Mutating a minibinder against an iron-molybdenum cofactor biosynthesis domain

The target is a bacterial protein containing a dinitrogenase iron-molybdenum cofactor biosynthesis domain. Its binding site is mostly loops, spanning A14 to H18, P44 to G48, G66 to G68 and L109 to H112, bordered by helical residues that include R70, A71 and L74.

Target sequence: MKIAIPLAEGKLTAHFGHCASFALVEVDDQTKNIIKREDIAAPPHEPGLLPPWLAKQGANMIIAGGMGQRAQQLFAEQGIQVVVGAPVETPEKLITDFFAGSLQTGDNLCDH

Starting binder, 87 residues: HNFSRRQMRKIRHIFEELRAWLLRSARAIRFFVRILKAGDMRLLRSKLREDIQITADEFGHRLNDDMIEFIIDMLIRFLREWVRRNQ

Predicted structure:
Amino acid sequence: MKIAIPLAEGKLTAHFGHCASFALVEVDDQTKNIIKREDIAAPPHEPGLLPPWLAKQGANMIIAGGMGQRAQQLFAEQGIQVVVGAPVETPEKLITDFFAGSLQTGDNLCDH
Amino acid sequence: HNFSRRQMRKIRHIFEELRAWLLRSARAIRFFVRILKAGDMRLLRSKLREDIQITADEFGHRLNDDMIEFIIDMLIRFLREWVRRNQ
Repeated sequence: MKIAIPLAEGKLTAHFGHCASFALVEVDDQTKNIIKREDIAAPPHEPGLLPPWLAKQGANMIIAGGMGQRAQQLFAEQGIQVVVGAPVETPEKLITDFFAGSLQTGDNLCDH
Repeated sequence: HNFSRRQMRKIRHIFEELRAWLLRSARAIRFFVRILKAGDMRLLRSKLREDIQITADEFGHRLNDDMIEFIIDMLIRFLREWVRRNQ
């Protein structure tokens, strides 16, 4: 599977619609090992652009700090699973913790 | 308008990003300007509200109705000024 993580300075950024780049991380579905990581430049912001754009990049999941319900619905319509409330960490740590069941998700940063 | 410093930061952030989008996209700004020039203010406000809400969700900002209305008014002022300059 391929997991998208919005980046700022090598770590997850809370504002995915505002980020300069995404990490696209391929994960082996059986072992959950990271196969490879590709960082790609995000397009300039346009309301509702990112869900179909990330789907076109082959993303199956996005891990984000904050995301409102309309944005979450747009990702779901593209078949992209959404994880919200993730901490500011590296993509590799977020993914490792997610599959280990130890990823501590806080409040959806959208609310505050 | 008694918005907190945090609320004003969110308002400015959303407004500036949508303004920048409208300046980059001839298709987007022509769409809104056409509605503005037709005088359909109900439709104009509805379409702006839709884009504001999507953008807020993408940025993880929660907006109340007063904040949304304030951003709509800012964008309408921007669109009117843009029309004036491009006469």

All structures and binding changes here come from computational predictions, and none has been measured. Mutations always refer to the binder, and the starting design serves as the first lead.

1. The first candidate is E17D/G60A. E17, in helix 1, hydrogen-bonds to target H18, while G60, in the loop after helix 3, only grazes target G66, M67 and L109 to D111. Set against the starting design, this variant is predicted to be a stronger binder, and it becomes the current lead. The shorter D17 switches to target H45, hydrogen-bonding and packing there. A60 rests on target G66 and C110 and makes a backbone hydrogen bond with D111. Its methyl group may fill a gap and steady the loop, though either mutation could account for the gain.

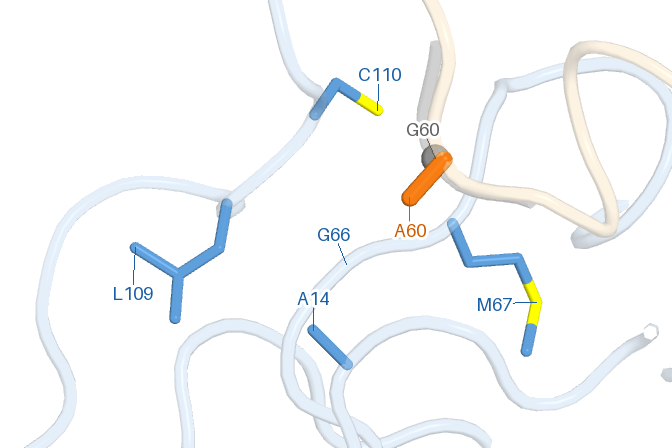
G60A beside target G66, M67, L109 and C110, with the old side chain gray, the new one orange and target residues blue. Throughout, dashed lines are the polar contacts of just the one model drawn; the description keeps to bonds found in a majority of the models.

2. D57L/E58R changes neighbors in helix 3. D57 hydrogen-bonds to the target backbone at G68, R70 and A71. E58 lies against target F16 and hydrogen-bonds to H45 and the backbone of G17 and G48. In the model, this mutant should bind far less avidly than the current lead. It has no reliable docked position. Acidic side chains accept hydrogen bonds from backbone amides, a job that neither leucine nor arginine is likely to take over.

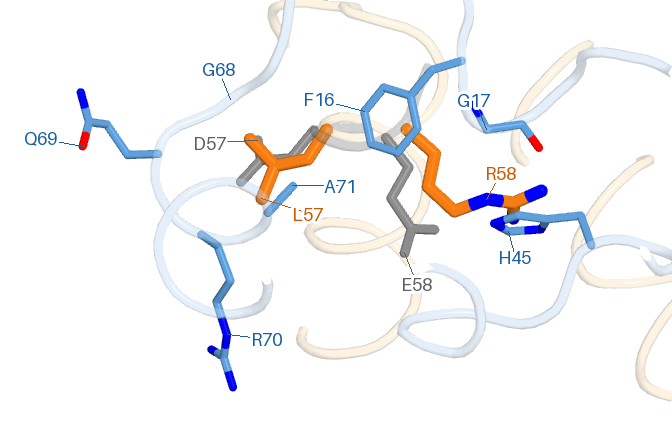
D57L/E58R overlaid on the lead's pose, near target F16, G17, H45, G68, R70 and A71.

3. In R24Q/R62Y, helix 1 residue R24 starts out against target P44, hydrogen-bonded to the backbone of H45. Loop residue R62 lies along target C110 to H112. Once these mutations are made, the binder is expected to grip the target much more loosely than the current lead does. Neither new residue keeps a stable contact, and binder A60 leaves target C110. Glutamine may lack arginine's reach, although the tyrosine could also be responsible.

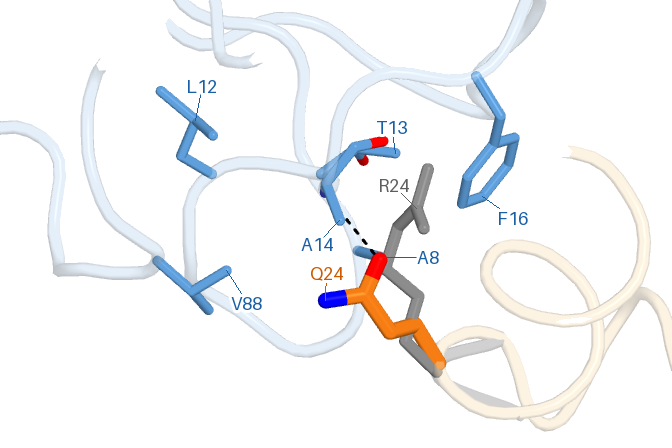
R24Q with the earlier binder overlaid on the new pose, showing target L12, T13, A14, F16 and V88.

4. E50M/I54E alters helix 3, where E50 brushes target R70 and I54 sits against P47, R70 and L74. The pair severely compromises predicted affinity. M50 remains peripheral, while E54 forms a salt bridge with target R70 and touches P47 and G48, but loses L74. The salt bridge probably cannot repay the cost of putting a charge in a largely nonpolar patch.

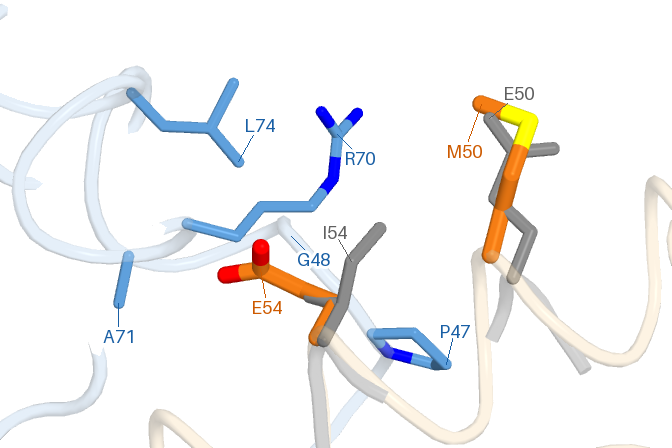
E50M/I54E with target P47, G48, R70, A71 and L74.

5. L18R/E58D replaces L18, which rests on target P47 from helix 1, and shortens E58, which bonds to target G17, H45 and G48. Predicted affinity falls sharply relative to the current lead. The binder finds no dependable placement. Arginine may sit poorly against the nonpolar proline ring, and aspartate may not span the distance that glutamate does.

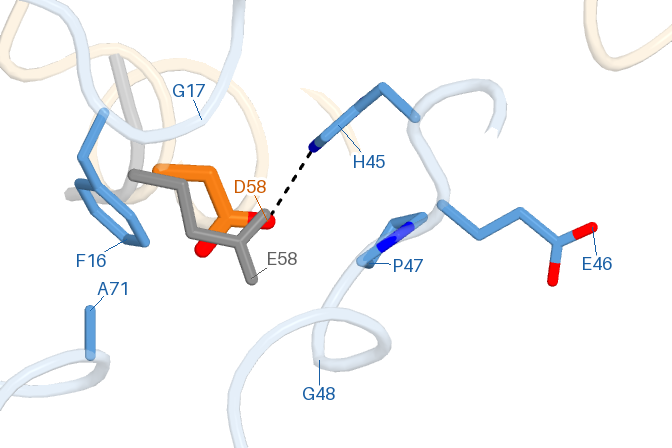
E58D amid target F16, G17 and H45 to G48.

6. R24I/E58K changes two residues that hydrogen-bond to target H45, R24 through the histidine's backbone. Set against the current lead, the variant is modelled as a much weaker binder. Its docking is uncertain. Isoleucine has no side-chain donor and lysine reverses the charge at 58, so both bonds are plausibly lost.

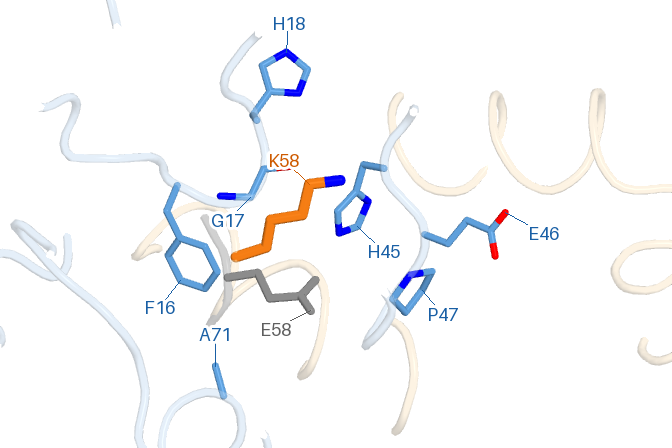
E58K overlaid on the lead's pose, near target F16, G17, H18, H45 and P47.

7. D57I/E58V puts branched nonpolar residues in place of the acids that bond to the target backbone around A71 and G48. This mutant is predicted to bind far less avidly than the current lead. No convincing complex emerges. Nonpolar side chains would leave the target's polar groups without partners, and branching close to the backbone may also strain the end of helix 3.

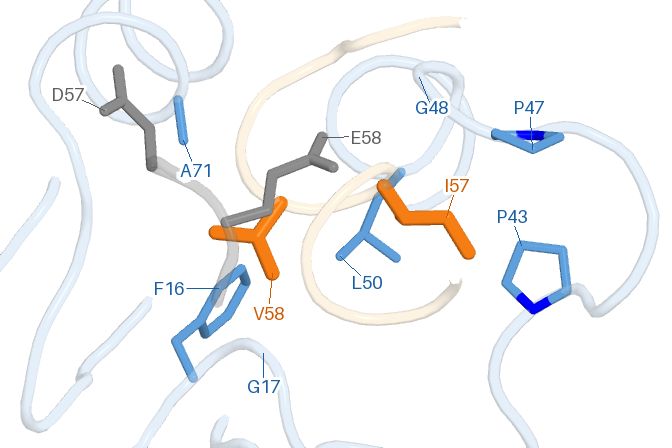
D57I/E58V with target F16, G17, P47, G48 and A71.

8. I54L/R62S changes the isoleucine touching target P47, R70 and L74 and the arginine lying along C110 to H112. With these mutations, the binder is expected to grip the target more tightly, and it becomes the current lead, retaining E17D/G60A. L54 keeps the old contacts and adds target G48 and A71. Binder D57 gives up its packing on A71 but gains a salt bridge with R70, while S62 only skims the target. Leucine's shape appears to fit this patch better, though the serine's share is unknown.

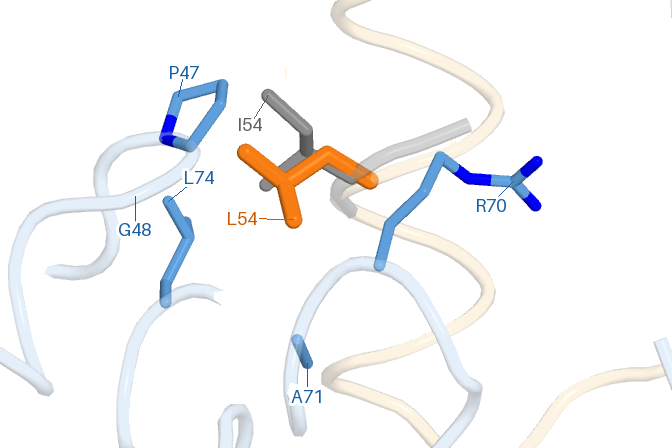
I54L with target P47, G48, R70, A71 and L74.

9. W21N/D51Y involves W21, which covers target E46 and P47 from helix 1, and D51, which meets P47 from helix 3. The mutations greatly compromise computed affinity. N21 reaches only E46, Y51 still touches P47, and binder L54 slips off G48. Tryptophan offers a broad face for proline to stack against, and tyrosine at a different position apparently cannot replace it.

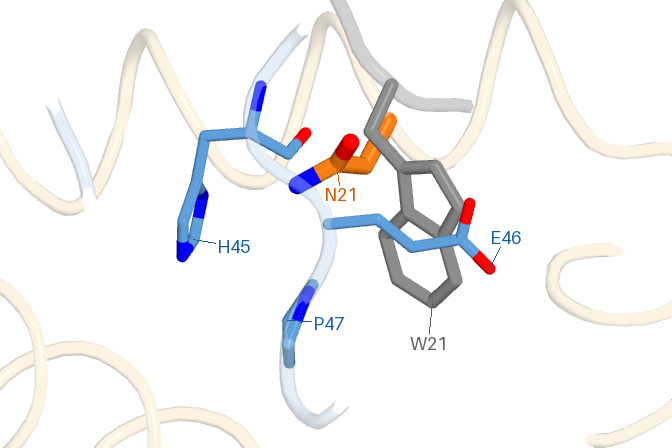
W21N next to target H45, E46 and P47.

10. H13Y/D51M changes H13, which leans on target H18 from helix 1, and again D51, beside target P47. Predicted affinity falls relative to the current lead. Y13 keeps its packing on H18 and adds a hydrogen bond, and M51 still meets P47. These contacts do not explain the decline.

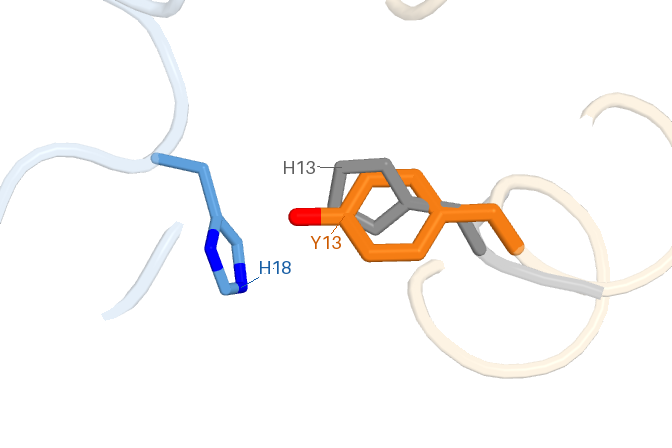
H13Y beside target H18.

11. E58K/A60K introduces two lysines. In the current lead, E58 sits on target F16 and P47 with its hydrogen bonds intact, and A60 rests on target G66. The variant is predicted to be a much weaker binder. It cannot be placed on the target with any certainty. Charge reversal at 58 is a likely cause, and lysine may also be too long for the space at 60.

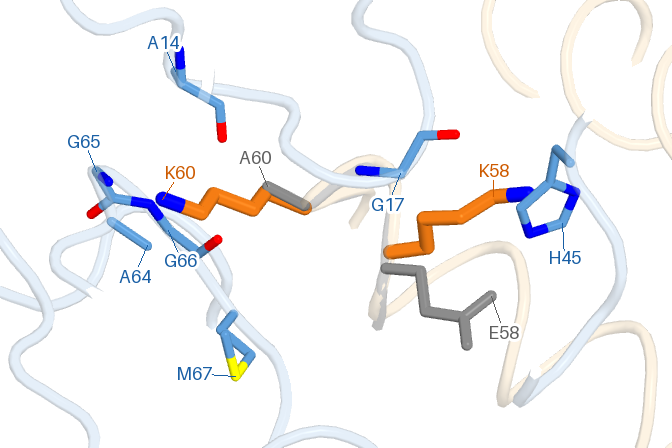
E58K/A60K overlaid on the lead's pose, near target A14, G17, H45, G66 and M67.

12. D17L/T55F changes two residues that touch target H45: D17, which also hydrogen-bonds to it, and T55 in helix 3. By prediction, this mutant should bind far less avidly than the current lead. L17 packs without the hydrogen bond, and F55 spreads over target H45 to P47. Binder A60 picks up target H15, but binder H13, L18 and L54 lose target H18, P47 and G48, respectively. The bulky ring may be wedging its neighbors away.

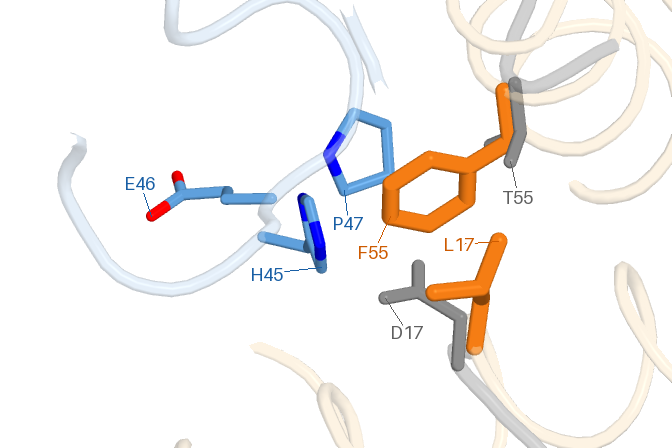
D17L/T55F against target H45, E46 and P47.

13. E58D/F59M pairs a shorter acid with a replacement for F59, which ends helix 3 against target G17, H18 and H45 and bonds through its backbone to H15. The resulting binder is expected to grip much more loosely than the current lead. D58 keeps the bonds to target G17 and H45 but no longer reaches G48 or P47, and M59 loses its packing on G17. Binder H13 and L54 also shed contacts. The right charge alone seems insufficient at 58, though the missing aromatic ring may matter too.

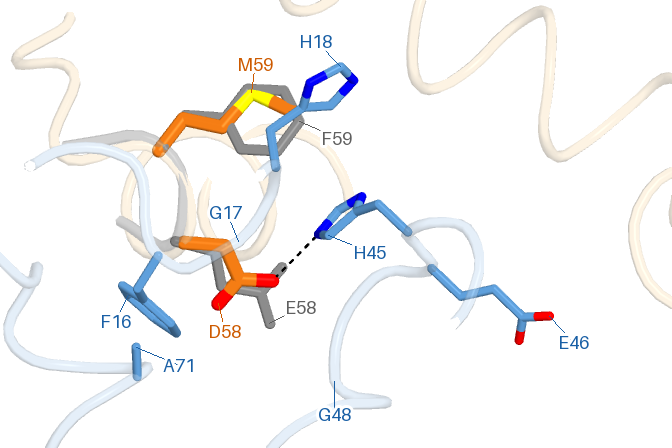
E58D/F59M with target F16, G17, H18, H45 and G48.

14. D51E/E58I lengthens the acid beside target P47 and removes the one bonded to H45 and G48. These mutations badly compromise predicted affinity. The model gives no trustworthy binding position. Since D51E is conservative and isoleucine cannot accept side-chain hydrogen bonds, E58I is the likelier cause.

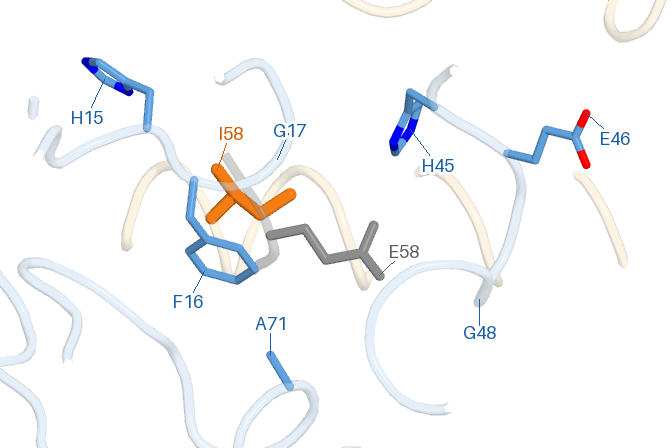
E58I among target F16, G17, H45, G48 and A71.

15. L54Y/F59M changes L54, nestled among target P47, G48, R70, A71 and L74, and F59, against G17, H18 and H45. Computed affinity falls steeply relative to the current lead. Y54 misses G48 and A71, and M59 packs only on H18. The salt bridge from binder D57 to target R70 disappears, as does binder H13's contact with H18. Tyrosine may be too large to settle in, while methionine lacks a flat face for the histidines.

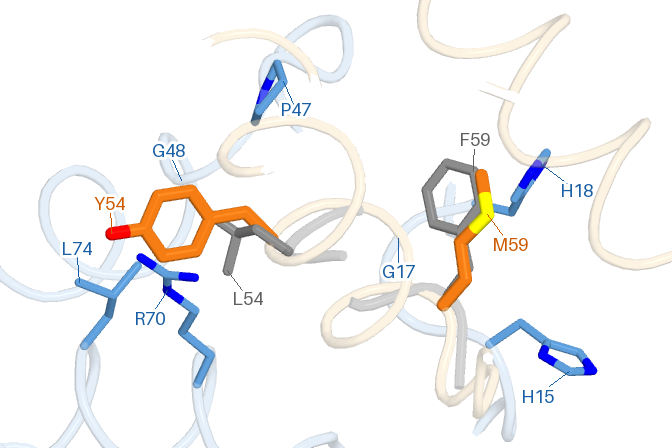
L54Y/F59M with target G17, H18, P47, G48, R70 and L74.

16. R24Y/Q53Y replaces R24, at target P44 and H45, and Q53, which leans on target R70 from helix 3. Against the current lead, the variant is modelled as a far weaker binder. Its placement is unresolved. As with glutamine and isoleucine at 24, losing arginine's long, flexible hydrogen-bond donor may be the problem, but Q53Y could contribute.

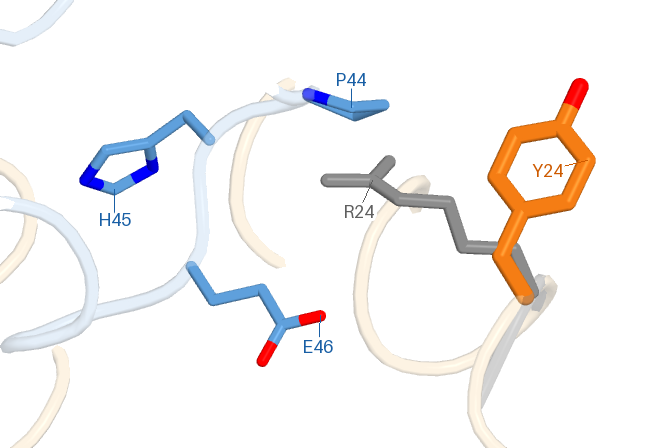
R24Y overlaid on the lead's pose, near target P44, H45 and E46.

17. A56L/F59N changes A56, a helix 3 residue with no lasting target contact, and F59, which lies against target G17, H18 and H45. This mutant is predicted to bind far less avidly than the current lead. L56 stays clear of the target. N59 keeps the backbone bond to H15 and touches H18, but loses G17 and H45. Nearby contacts shift, with binder D17 gaining target H18 as binder H13 loses it. As with methionine, the phenyl ring's coverage seems to be what is missing.

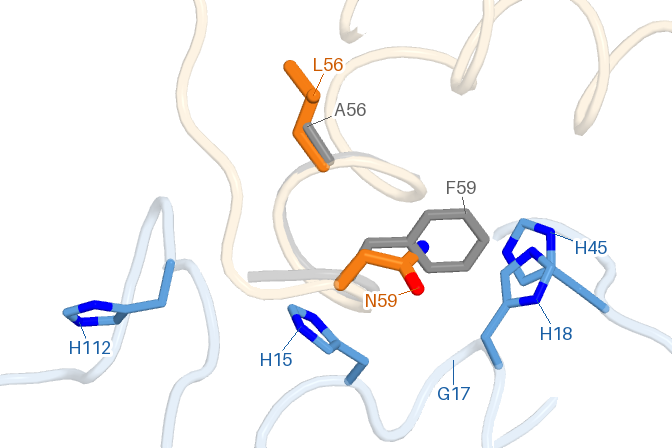
A56L/F59N with target H15, G17, H18, H45 and H112.

The best design is candidate 8, which carries E17D/I54L/G60A/R62S. It has a confidently modelled interface and is predicted to bind far better than the starting design.

Final binder: HNFSRRQMRKIRHIFEDLRAWLLRSARAIRFFVRILKAGDMRLLRSKLREDIQLTADEFAHSLNDDMIEFIIDMLIRFLREWVRRNQ

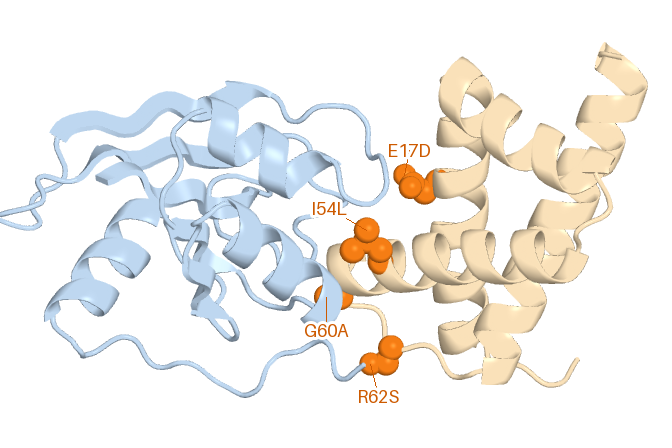
The final complex, with the target pale blue, the binder pale orange and side chains that differ from the start as orange spheres.

The predictions favor an interface centered on the end of binder helix 3, although mutations came in pairs and each position's role is therefore inferred. Glutamate at 58 has the strongest support, with the length and polarity to link target H45 and the G48 backbone. Beside it, the models favor aspartate at 57 for target R70 and the adjacent backbone, phenylalanine at 59 for G17, H18 and H45, and leucine at 54 for the patch between P47 and L74.

From helix 1, they favor leucine at 18 and tryptophan at 21 over target P47, with aspartate at 17 and arginine at 24 bonding to H45. Small residues suit binder loop positions 60 and 62. The changes to avoid, by these predictions, are replacing the acids at 57 and 58, placing charge at 18 or 54, crowding 54 or 55 with an aromatic ring, and removing the rings at 21 and 59. A new salt bridge or hydrogen bond is no guarantee of higher predicted affinity at this site.